# Side-chain chemistry of a minibinder against GroES

The target was the co-chaperonin GroES, from the family of proteins that cap the GroEL folding chamber.

Target sequence: MNYSMTFISPLVAEKFNQELPGCPTENRVLILSPKEVNQTKSGLIIPEQVKEGVPRKGVVVKSGEITEEYKTYRELVAVGRIVTYGLYAGKELEFETDKLSPALKQLLEKNVLTVLSMNEVVYSEPNN

The site lay along the target's N-terminal loop and two helical segments, facing helices 2 and 3 of an 82-residue minibinder.

Starting binder: GPEDVLKAIDEVEKNNGITKDNILKIVPDLLEEAKEKGPKARGALNELMRIQDAAVMNDDVPKKELEKKMKKARKILKKLQQ

Predicted structure:
Amino acid sequence: MNYSMTFISPLVAEKFNQELPGCPTENRVLILSPKEVNQTKSGLIIPEQVKEGVPRKGVVVKSGEITEEYKTYRELVAVGRIVTYGLYAGKELEFETDKLSPALKQLLEKNVLTVLSMNEVVYSEPNN
Amino acid sequence: GPEDVLKAIDEVEKNNGITKDNILKIVPDLLEEAKEKGPKARGALNELMRIQDAAVMNDDVPKKELEKKMKKARKILKKLQQ
């Protein structure tokens, strides 16, 4: 199991927010999280069935418009917060990186961007 | 462990100097090594994250500032060897 701690500060999350184009649709969030590995360090392949129950953590970089029904999520998915979601929740997105600053391009070598509905976030914590 | 991280820092410094690009290439690996050492590595992890922050937030980050942060991280990693 790989429960990677996120190394993305709120300052870095805000930089991604500023430089990435576009915005999630309403009641969705864009999350930056470490890329998953499918092998242990010994080279054993991690079976898909073992991964099913493994939560993922990431840092919110964008939030879409929040409707009245979802108003309680506003502080839980603010940019910079650390959120937990299920391994298969959401969709990984590819962005054109040409216009990103070099620092953010390099961070995307080890991290992925995933969009998911706010109700697929199962836990939220401050990012200290 | 910490010896490998210290060696990687030293090699970057000697071969290419401390630059934003060189540091950003190795910082994720350094953070992962620091995390594996648990609470004792918290200080080193904080300094490495501050290097990442500085590089992300400032297109013209002063070389002196990067060197200062790397020196603090190096000091913490040396303590973990003992």
């Amino acid at each position: 199991m790989n429960y990677s701690m996120t190394f993305i500060s709120p300052l870095v999350a805000e930089k991604f927010n500023q430089e990435l184009p576009g915005c999630p649709t309403e009641n969705r969030v864009l999350i930056l999280s470490p890329k998953e590995v499918n092998q242990t360090k010994s080279g054993l392949i991690i079976p898909e069935q073992v991964k099913e129950g493994v939560p993922r953590k990431g840092v919110v970089v964008k939030s879409g418009e929040i409707t009245e029904e979802y108003k309680t999520y506003r502080e839980l998915v603010a940019v910079g917060r650390i959120v937990t979601y299920g391994l298969y929740a959401g969709k990984e997105l590819e962005f054109e990186t040409d216009k990103l600053s070099p620092a953010l391009k390099q961070l995307l070598e080890k991290n992925v961007l995933t969009v998911l509905s706010m109700n697929e976030v199962v836990y939220s914590e401050p990012n200290n | 462990g910490p010896e490998d991280v210290l060696k990687a820092i030293d090699e970057v410094e000697k071969n290419n100097g401390i630059t934003k690009d060189n540091i950003l290439k190795i910082v994720p690996d350094l953070l992962e090594e620091a995390k594996e050492k648990g609470p004792k590595a918290r200080g080193a992890l904080n300094e490495l994250m501050r290097i990442q922050d500085a590089a992300v937030m400032n297109d013209d980050v002063p070389k002196k500032e990067l060197e200062k942060k790397m020196k603090k991280a190096r000091k913490i990693l040396k303590k973990l060897q003992q």

At the outset, binder helix 2 lay against target residues including Met5, Phe7, Gln106 and Lys110, while helix 3 ran past target Phe7 and Ser9 toward Leu11, Val12 and Lys15. All structures and binding outcomes described here were predicted by computer, not measured. Each variant was compared with the reference, the best design up to that point, and every substitution was in the binder.

## Target Phe7 and the flanking helices

Changing Leu45 to Phe raised computed binding, and this variant became the reference. The leucine, on helix 3, had hardly reached target Phe7, whereas the larger ring packed against it. Better burial of that aromatic side chain was the likely benefit.

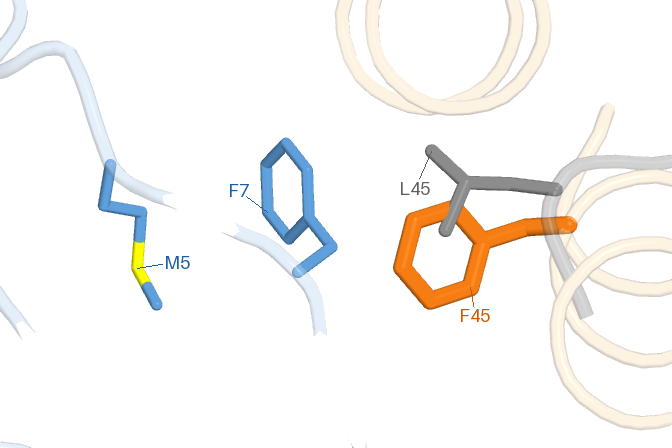
Leu45 to Phe beside target Met5 and Phe7, with the old side chain gray, the new one orange and target residues blue. Each close-up shows one of several predicted models, with close polar atoms joined by dashes; a bond that most other predictions lack is treated as absent in the text.

Lys25 to Asp together with Met57 to Leu was computed to be strongly favorable, and both were carried forward. On helix 2, Lys25 had rested on target Gln106; Asp25 made a backbone hydrogen bond to target Lys110, despite sitting near the like-charged target Glu109. On helix 3, Leu57 kept methionine's contacts with target Leu11 and Lys15. The binder also shifted, bringing its Arg42 to target Asn2 and Tyr3, so the gain had no single clear source.

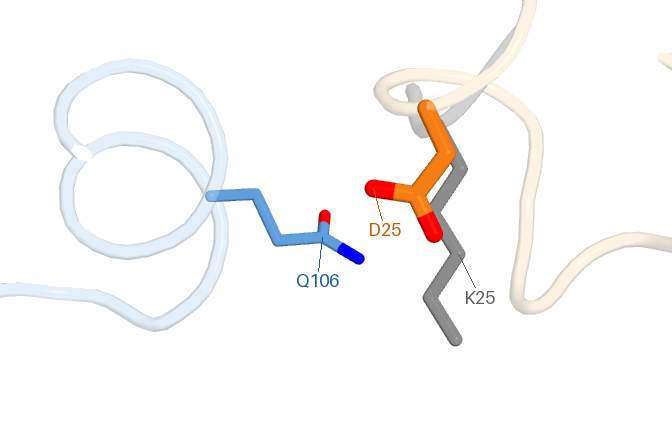
Lys25 to Asp near target Gln106.

Computed binding went down when Gln52 was changed to Glu. This helix 3 glutamine had hydrogen-bonded to the backbone of target Phe7, but glutamate only grazed target Phe7 and Ile8 in a shifted complex. An amide can donate a hydrogen bond and a carboxylate cannot, which probably accounted for the loss.

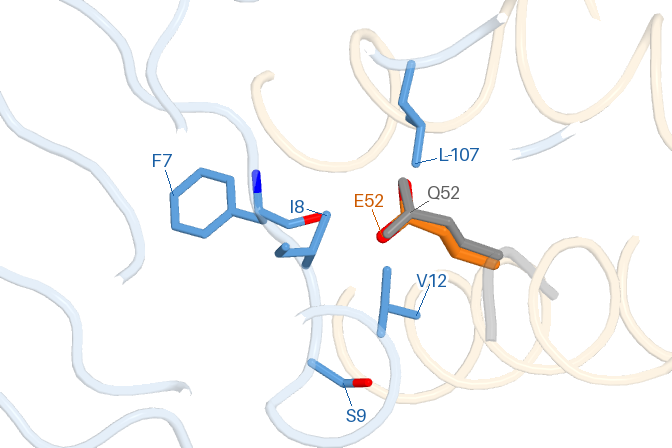
Gln52 to Glu among target Phe7, Ile8, Ser9, Val12 and Leu107.

Asp21 to Lys left computed binding about level and was not kept. The aspartate, on helix 2, had scarcely met target Gln106, while the lysine residue formed a backbone hydrogen bond with it. The binder moved and its Asp29 lost a salt bridge to target Lys110, so gains and losses may have cancelled.

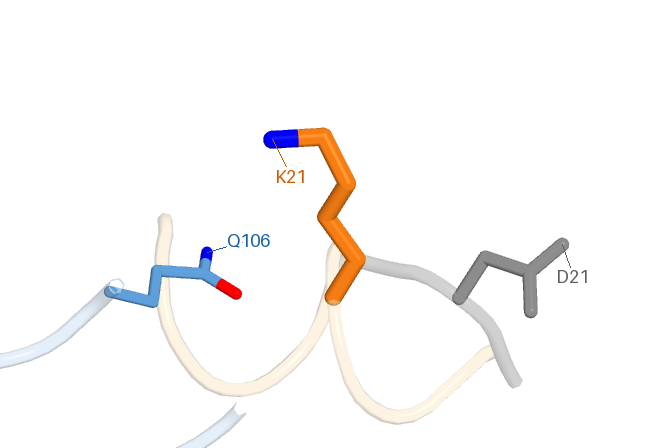
Asp21 to Lys next to target Gln106.

## Helix 3 along the target's N-terminal region

With Met49 to Leu and Asp53 to Phe, computed binding fell sharply. In the reference, Met49 had lain across target Tyr3, Phe7, Ile8 and Ser9, and Asp53 had hydrogen-bonded to target Tyr3 and Ser9. The variant could not be placed reliably on the target, leaving its contacts unknown. A phenyl ring cannot make those hydrogen bonds, and branched leucine may have fitted less well than flexible methionine.

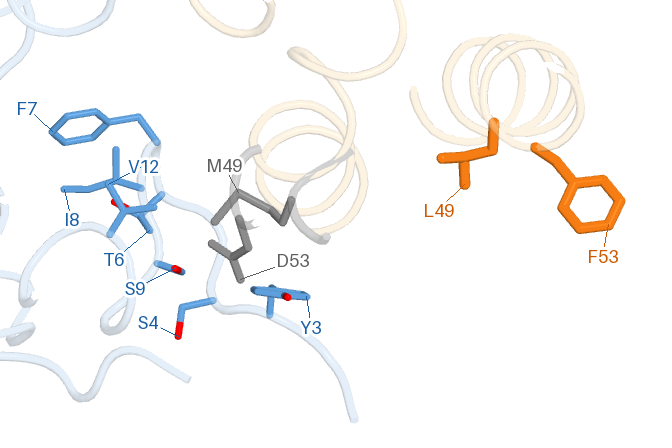
Met49 to Leu and Asp53 to Phe, overlaid on the reference pose near target Tyr3, Phe7, Ile8 and Ser9.

Asp53 to Gln, made alone, was computed to be strongly unfavorable. Glutamine still hydrogen-bonded to target Ser9, but the bond to target Tyr3 disappeared and the binder shifted. Polarity alone was apparently insufficient here, and the short, charged aspartate probably suited these hydroxyl-bearing residues better.

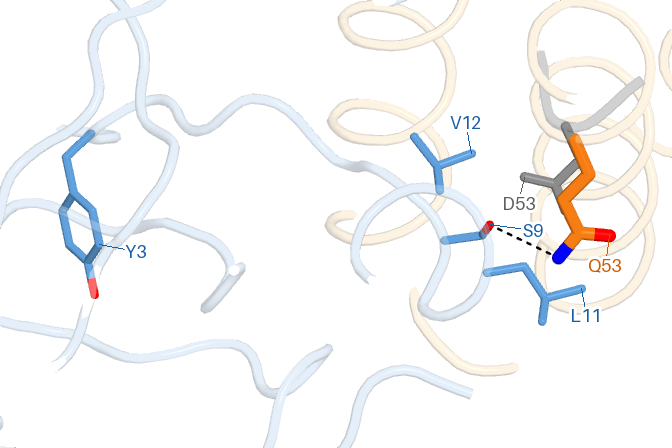
Asp53 to Gln with target Tyr3, Ser9, Leu11 and Val12.

Pairing Arg42 to Asn with Asn46 to His lowered computed binding. Arg42 had touched target Asn2 and Met5, Asn46 had hydrogen-bonded to target Asn2, and both had bonded to the backbone of target Tyr3. The shorter Asn42 found no lasting partner, and His46 lay against target Asn128 instead. Together the substitutions seemed to release the start of the target chain.

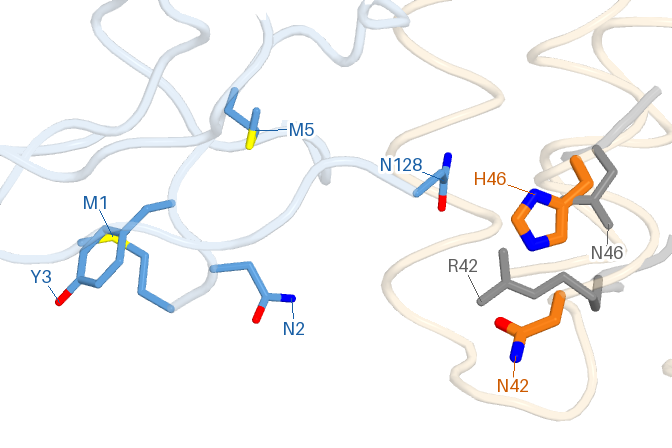
Arg42 to Asn and Asn46 to His near target Asn2, Tyr3, Met5 and Asn128.

Asp21 to Gln combined with Asn46 to His was computed to be unfavorable. Gln21 gained packing and a backbone hydrogen bond at target Gln106, but His46 gave up the bonds to target Asn2 and Tyr3 and merely brushed target Asn128. Its presence in two unfavorable pairs made histidine the suspect, though it was never tested alone.

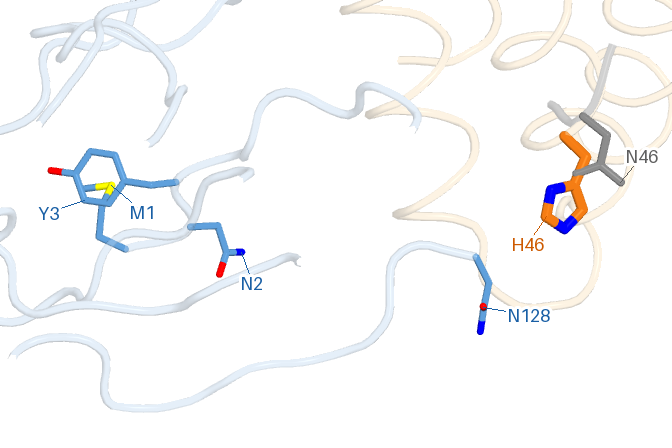
Asn46 to His with target Met1, Asn2, Tyr3 and Asn128.

Changing Leu57 to Asp sent computed binding far down. Leucine had nestled against target Leu11 and Lys15, and no dependable arrangement emerged for the variant. Although aspartate might in principle pair with a lysine, this position appeared to need a nonpolar surface, which both methionine and leucine had supplied.

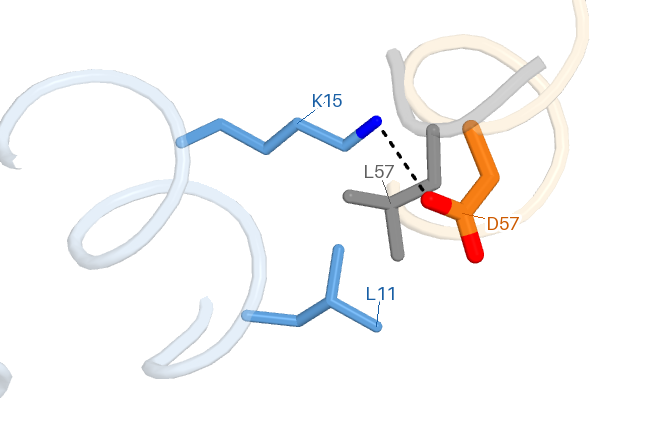
Leu57 to Asp beside target Leu11 and Lys15.

The variant with Lys35 to Trp and Phe45 to Gly was computed to be highly unfavorable. On helix 2, Trp35 kept lysine's contact with target Met5 and added target Phe7. Phe45, however, had covered target Tyr3, Ser4 and Met5 in this reference, and glycine left only a faint touch on the last. Lost packing and glycine's poor helix propensity plausibly outweighed anything the tryptophan offered.

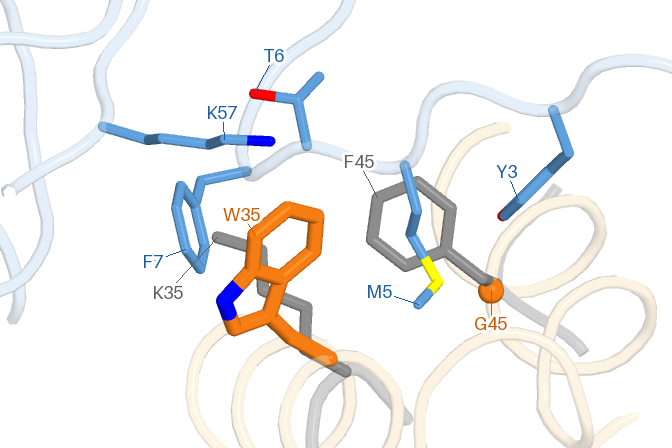
Lys35 to Trp and Phe45 to Gly near target Tyr3, Met5 and Phe7, with the old binder overlaid on the new pose.

## Helix 2 between target Gln106 and Lys41

Computed binding went up greatly with Pro28 to Trp and Ala55 to Leu, and this variant became the reference. Pro28 had contacted target Lys110; in the repositioned complex, Trp28 spanned target Thr6, Gln106 and Leu107, linking the loop to a helix. On binder helix 3, Ala55 had grazed target Ala103, and Leu55 had no consistent target contact. The broad indole and the removal of a helical proline offered likely explanations, but a contribution from Leu55 could not be excluded.

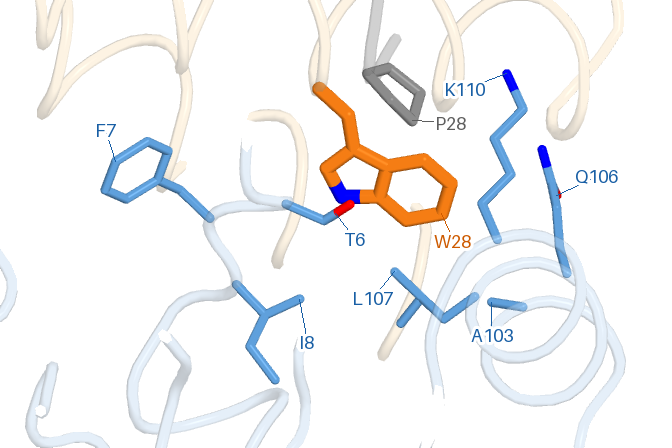
Pro28 to Trp among target Thr6, Phe7, Gln106, Leu107 and Lys110.

Glu32 to Trp plus Gln52 to Phe reduced computed binding. Trp32 traded a salt bridge to target Lys41 and contact with target Ser4 for packing against target Leu44 and Ile46. Phe52 met target Leu107 but could not replace glutamine's hydrogen bonds to the backbone of target Phe7 and Ser9. As with glutamate at this position, losing the amide may have been costly.

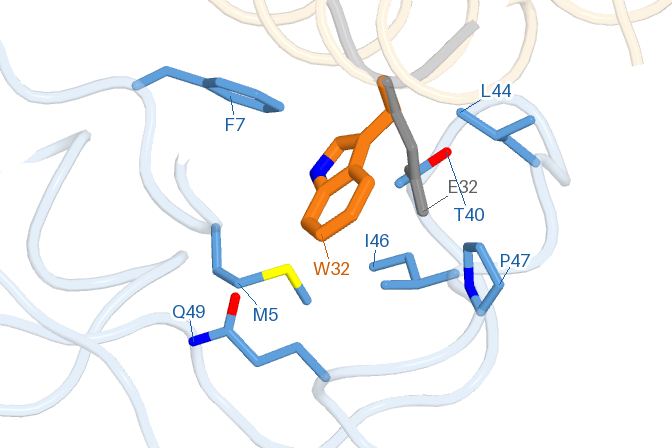
Glu32 to Trp near target Phe7, Leu44 and Ile46, with the old binder superimposed on the new pose.

Leu24 to Phe with Arg42 to Glu was computed to be unfavorable. Leu24 had only skimmed target Ala103 and Gln106, whereas the ring reached target Gln106, Leu107 and Lys110. Glu42 touched target Met1 and lost the hydrogen bond that arginine made to target Asn128 in this reference. Binder Trp28 also left target Thr6 and Gln106, so the new packing may have come at the expense of better contacts.

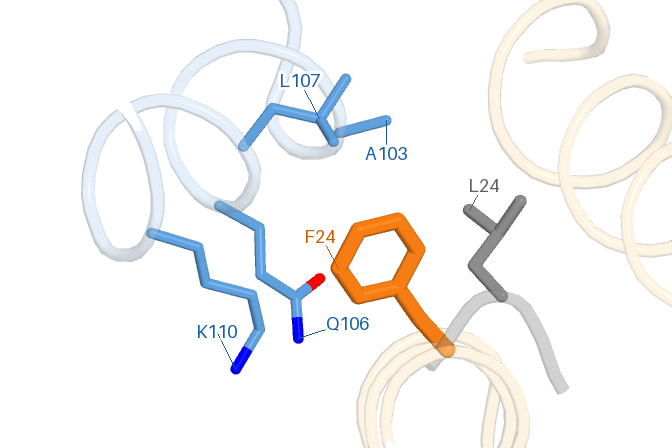
Leu24 to Phe with target Ala103, Gln106, Leu107 and Lys110.

Changing Asp21 to Pro made little difference to computed binding, and the reference stood. Both residues formed a backbone hydrogen bond with target Gln106. A contact that did not rely on the binder's side chain would explain why lysine had also been tolerated.

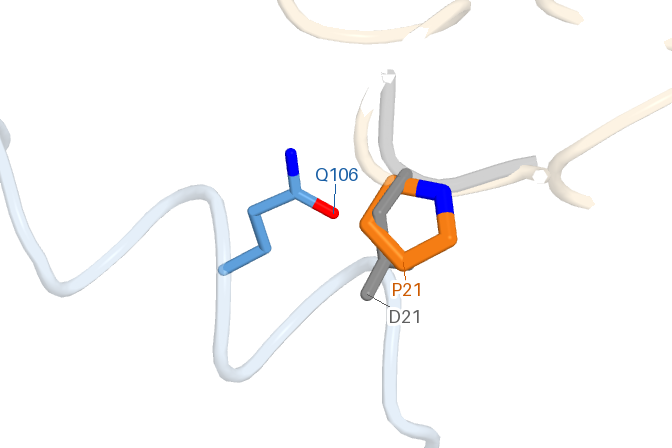
Asp21 to Pro beside target Gln106.

After Glu32 to Gly, computed binding was essentially unchanged, and glutamate was retained. It had packed against target Ser4 and Phe7 and formed a salt bridge with target Lys41, while glycine kept only a trace of the Phe7 contact. The contacts did not explain this tolerance, although exposed salt bridges often contribute little.

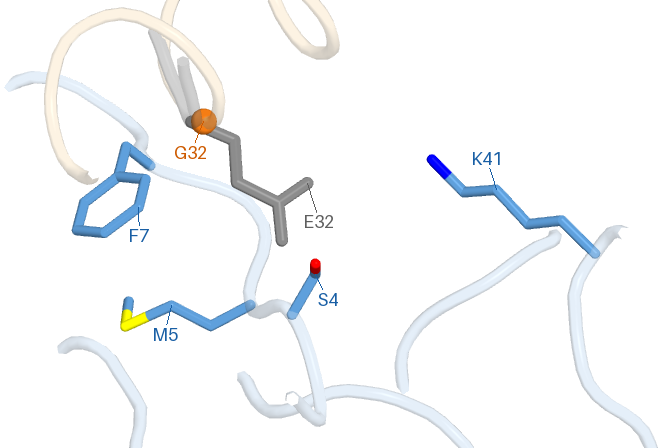
Glu32 to Gly with target Ser4, Met5, Phe7 and Lys41.

## Helix 3 between target Val12 and Asn128

Met49 to Phe brought computed binding down. The ring kept methionine's contacts with target Phe7, Ile8 and Ser9 and added target Pro10 and Asn128. Elsewhere, binder Trp28 again lost target Thr6 and Gln106, suggesting that rigid bulk here disturbed the fit of helix 2.

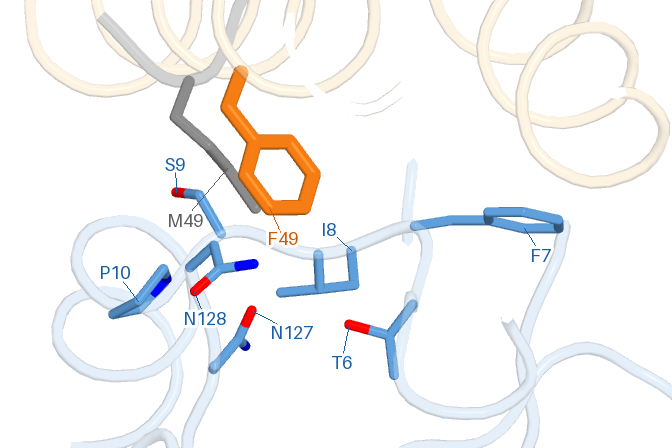
Met49 to Phe among target Phe7, Ile8, Ser9, Pro10 and Asn128.

Asp21 to Asn together with Val56 to Asp produced a large drop in computed binding. Asn21 still hydrogen-bonded to target Gln106. Val56 had sat among target Val12, Lys15 and Ala103, whereas Asp56 lay against target Leu107 in a displaced complex. Given the earlier tolerance at binder position 21, a charge in valine's largely nonpolar niche was the likelier cause.

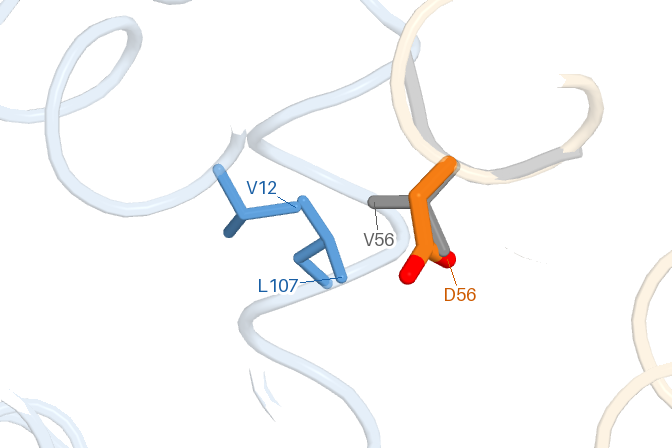
Val56 to Asp near target Val12 and Leu107, with the old binder overlaid on the new pose.

Asn46 to Arg was computed to be roughly neutral and was not adopted. Either residue made only glancing contact with target Asn128. In this reference Asn46 no longer bonded to target Asn2 and Tyr3, so there was probably less to lose than in the histidine variants.

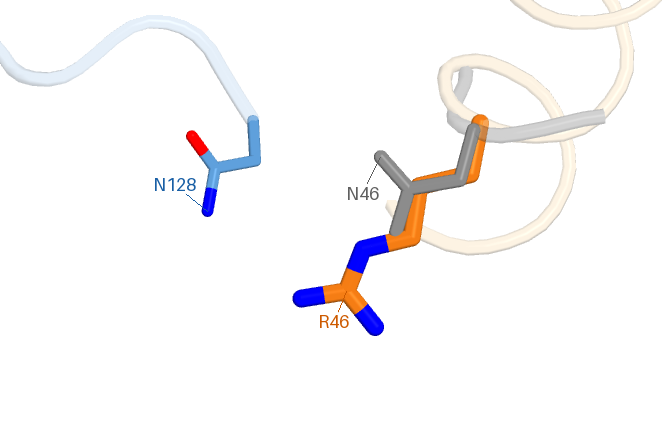
Asn46 to Arg next to target Asn128.

## The interface as a whole

The best design carried Leu45 to Phe, Lys25 to Asp, Met57 to Leu, Pro28 to Trp and Ala55 to Leu. Its computed binding was far above that of the starting binder, and its interface was predicted with confidence.

Final binder: GPEDVLKAIDEVEKNNGITKDNILDIVWDLLEEAKEKGPKARGAFNELMRIQDALVLNDDVPKKELEKKMKKARKILKKLQQ

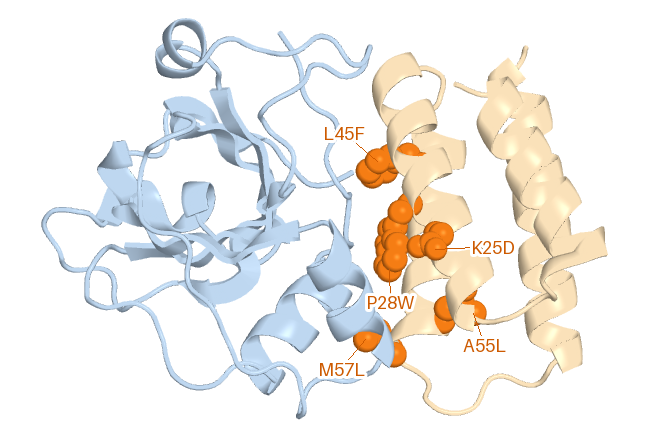
The whole final complex, with the target pale blue, the binder pale orange and side chains that differ from the start as orange spheres.

The predictions favored a small polar center surrounded by nonpolar packing. At that center, the binder's Gln52 amide bonded to the backbone of the target loop, and its short, acidic Asp53 met target Ser9. Around them, the preferred binder had aromatic Phe45 and flexible Met49 over target Phe7, with aliphatic Val56 and Leu57 against the helix bearing target Leu11, Val12 and Lys15. On binder helix 2, Trp28 and Asp25 engaged target Gln106, though each arrived in a favorable pair and was never isolated. Binder Arg42 seemed worth keeping, on similarly paired evidence.

Binder positions 21 and 32, and position 46 in the final arrangement, tolerated the single substitutions tried. The predictions disfavored replacing Gln52 or Asp53, enlarging Met49 to a ring, and placing aspartate at position 57, as well as combinations with aspartate at 56 or glycine at 45. They also cautioned against adding bulk for new contacts where it pulled binder Trp28 away from target Thr6 and Gln106.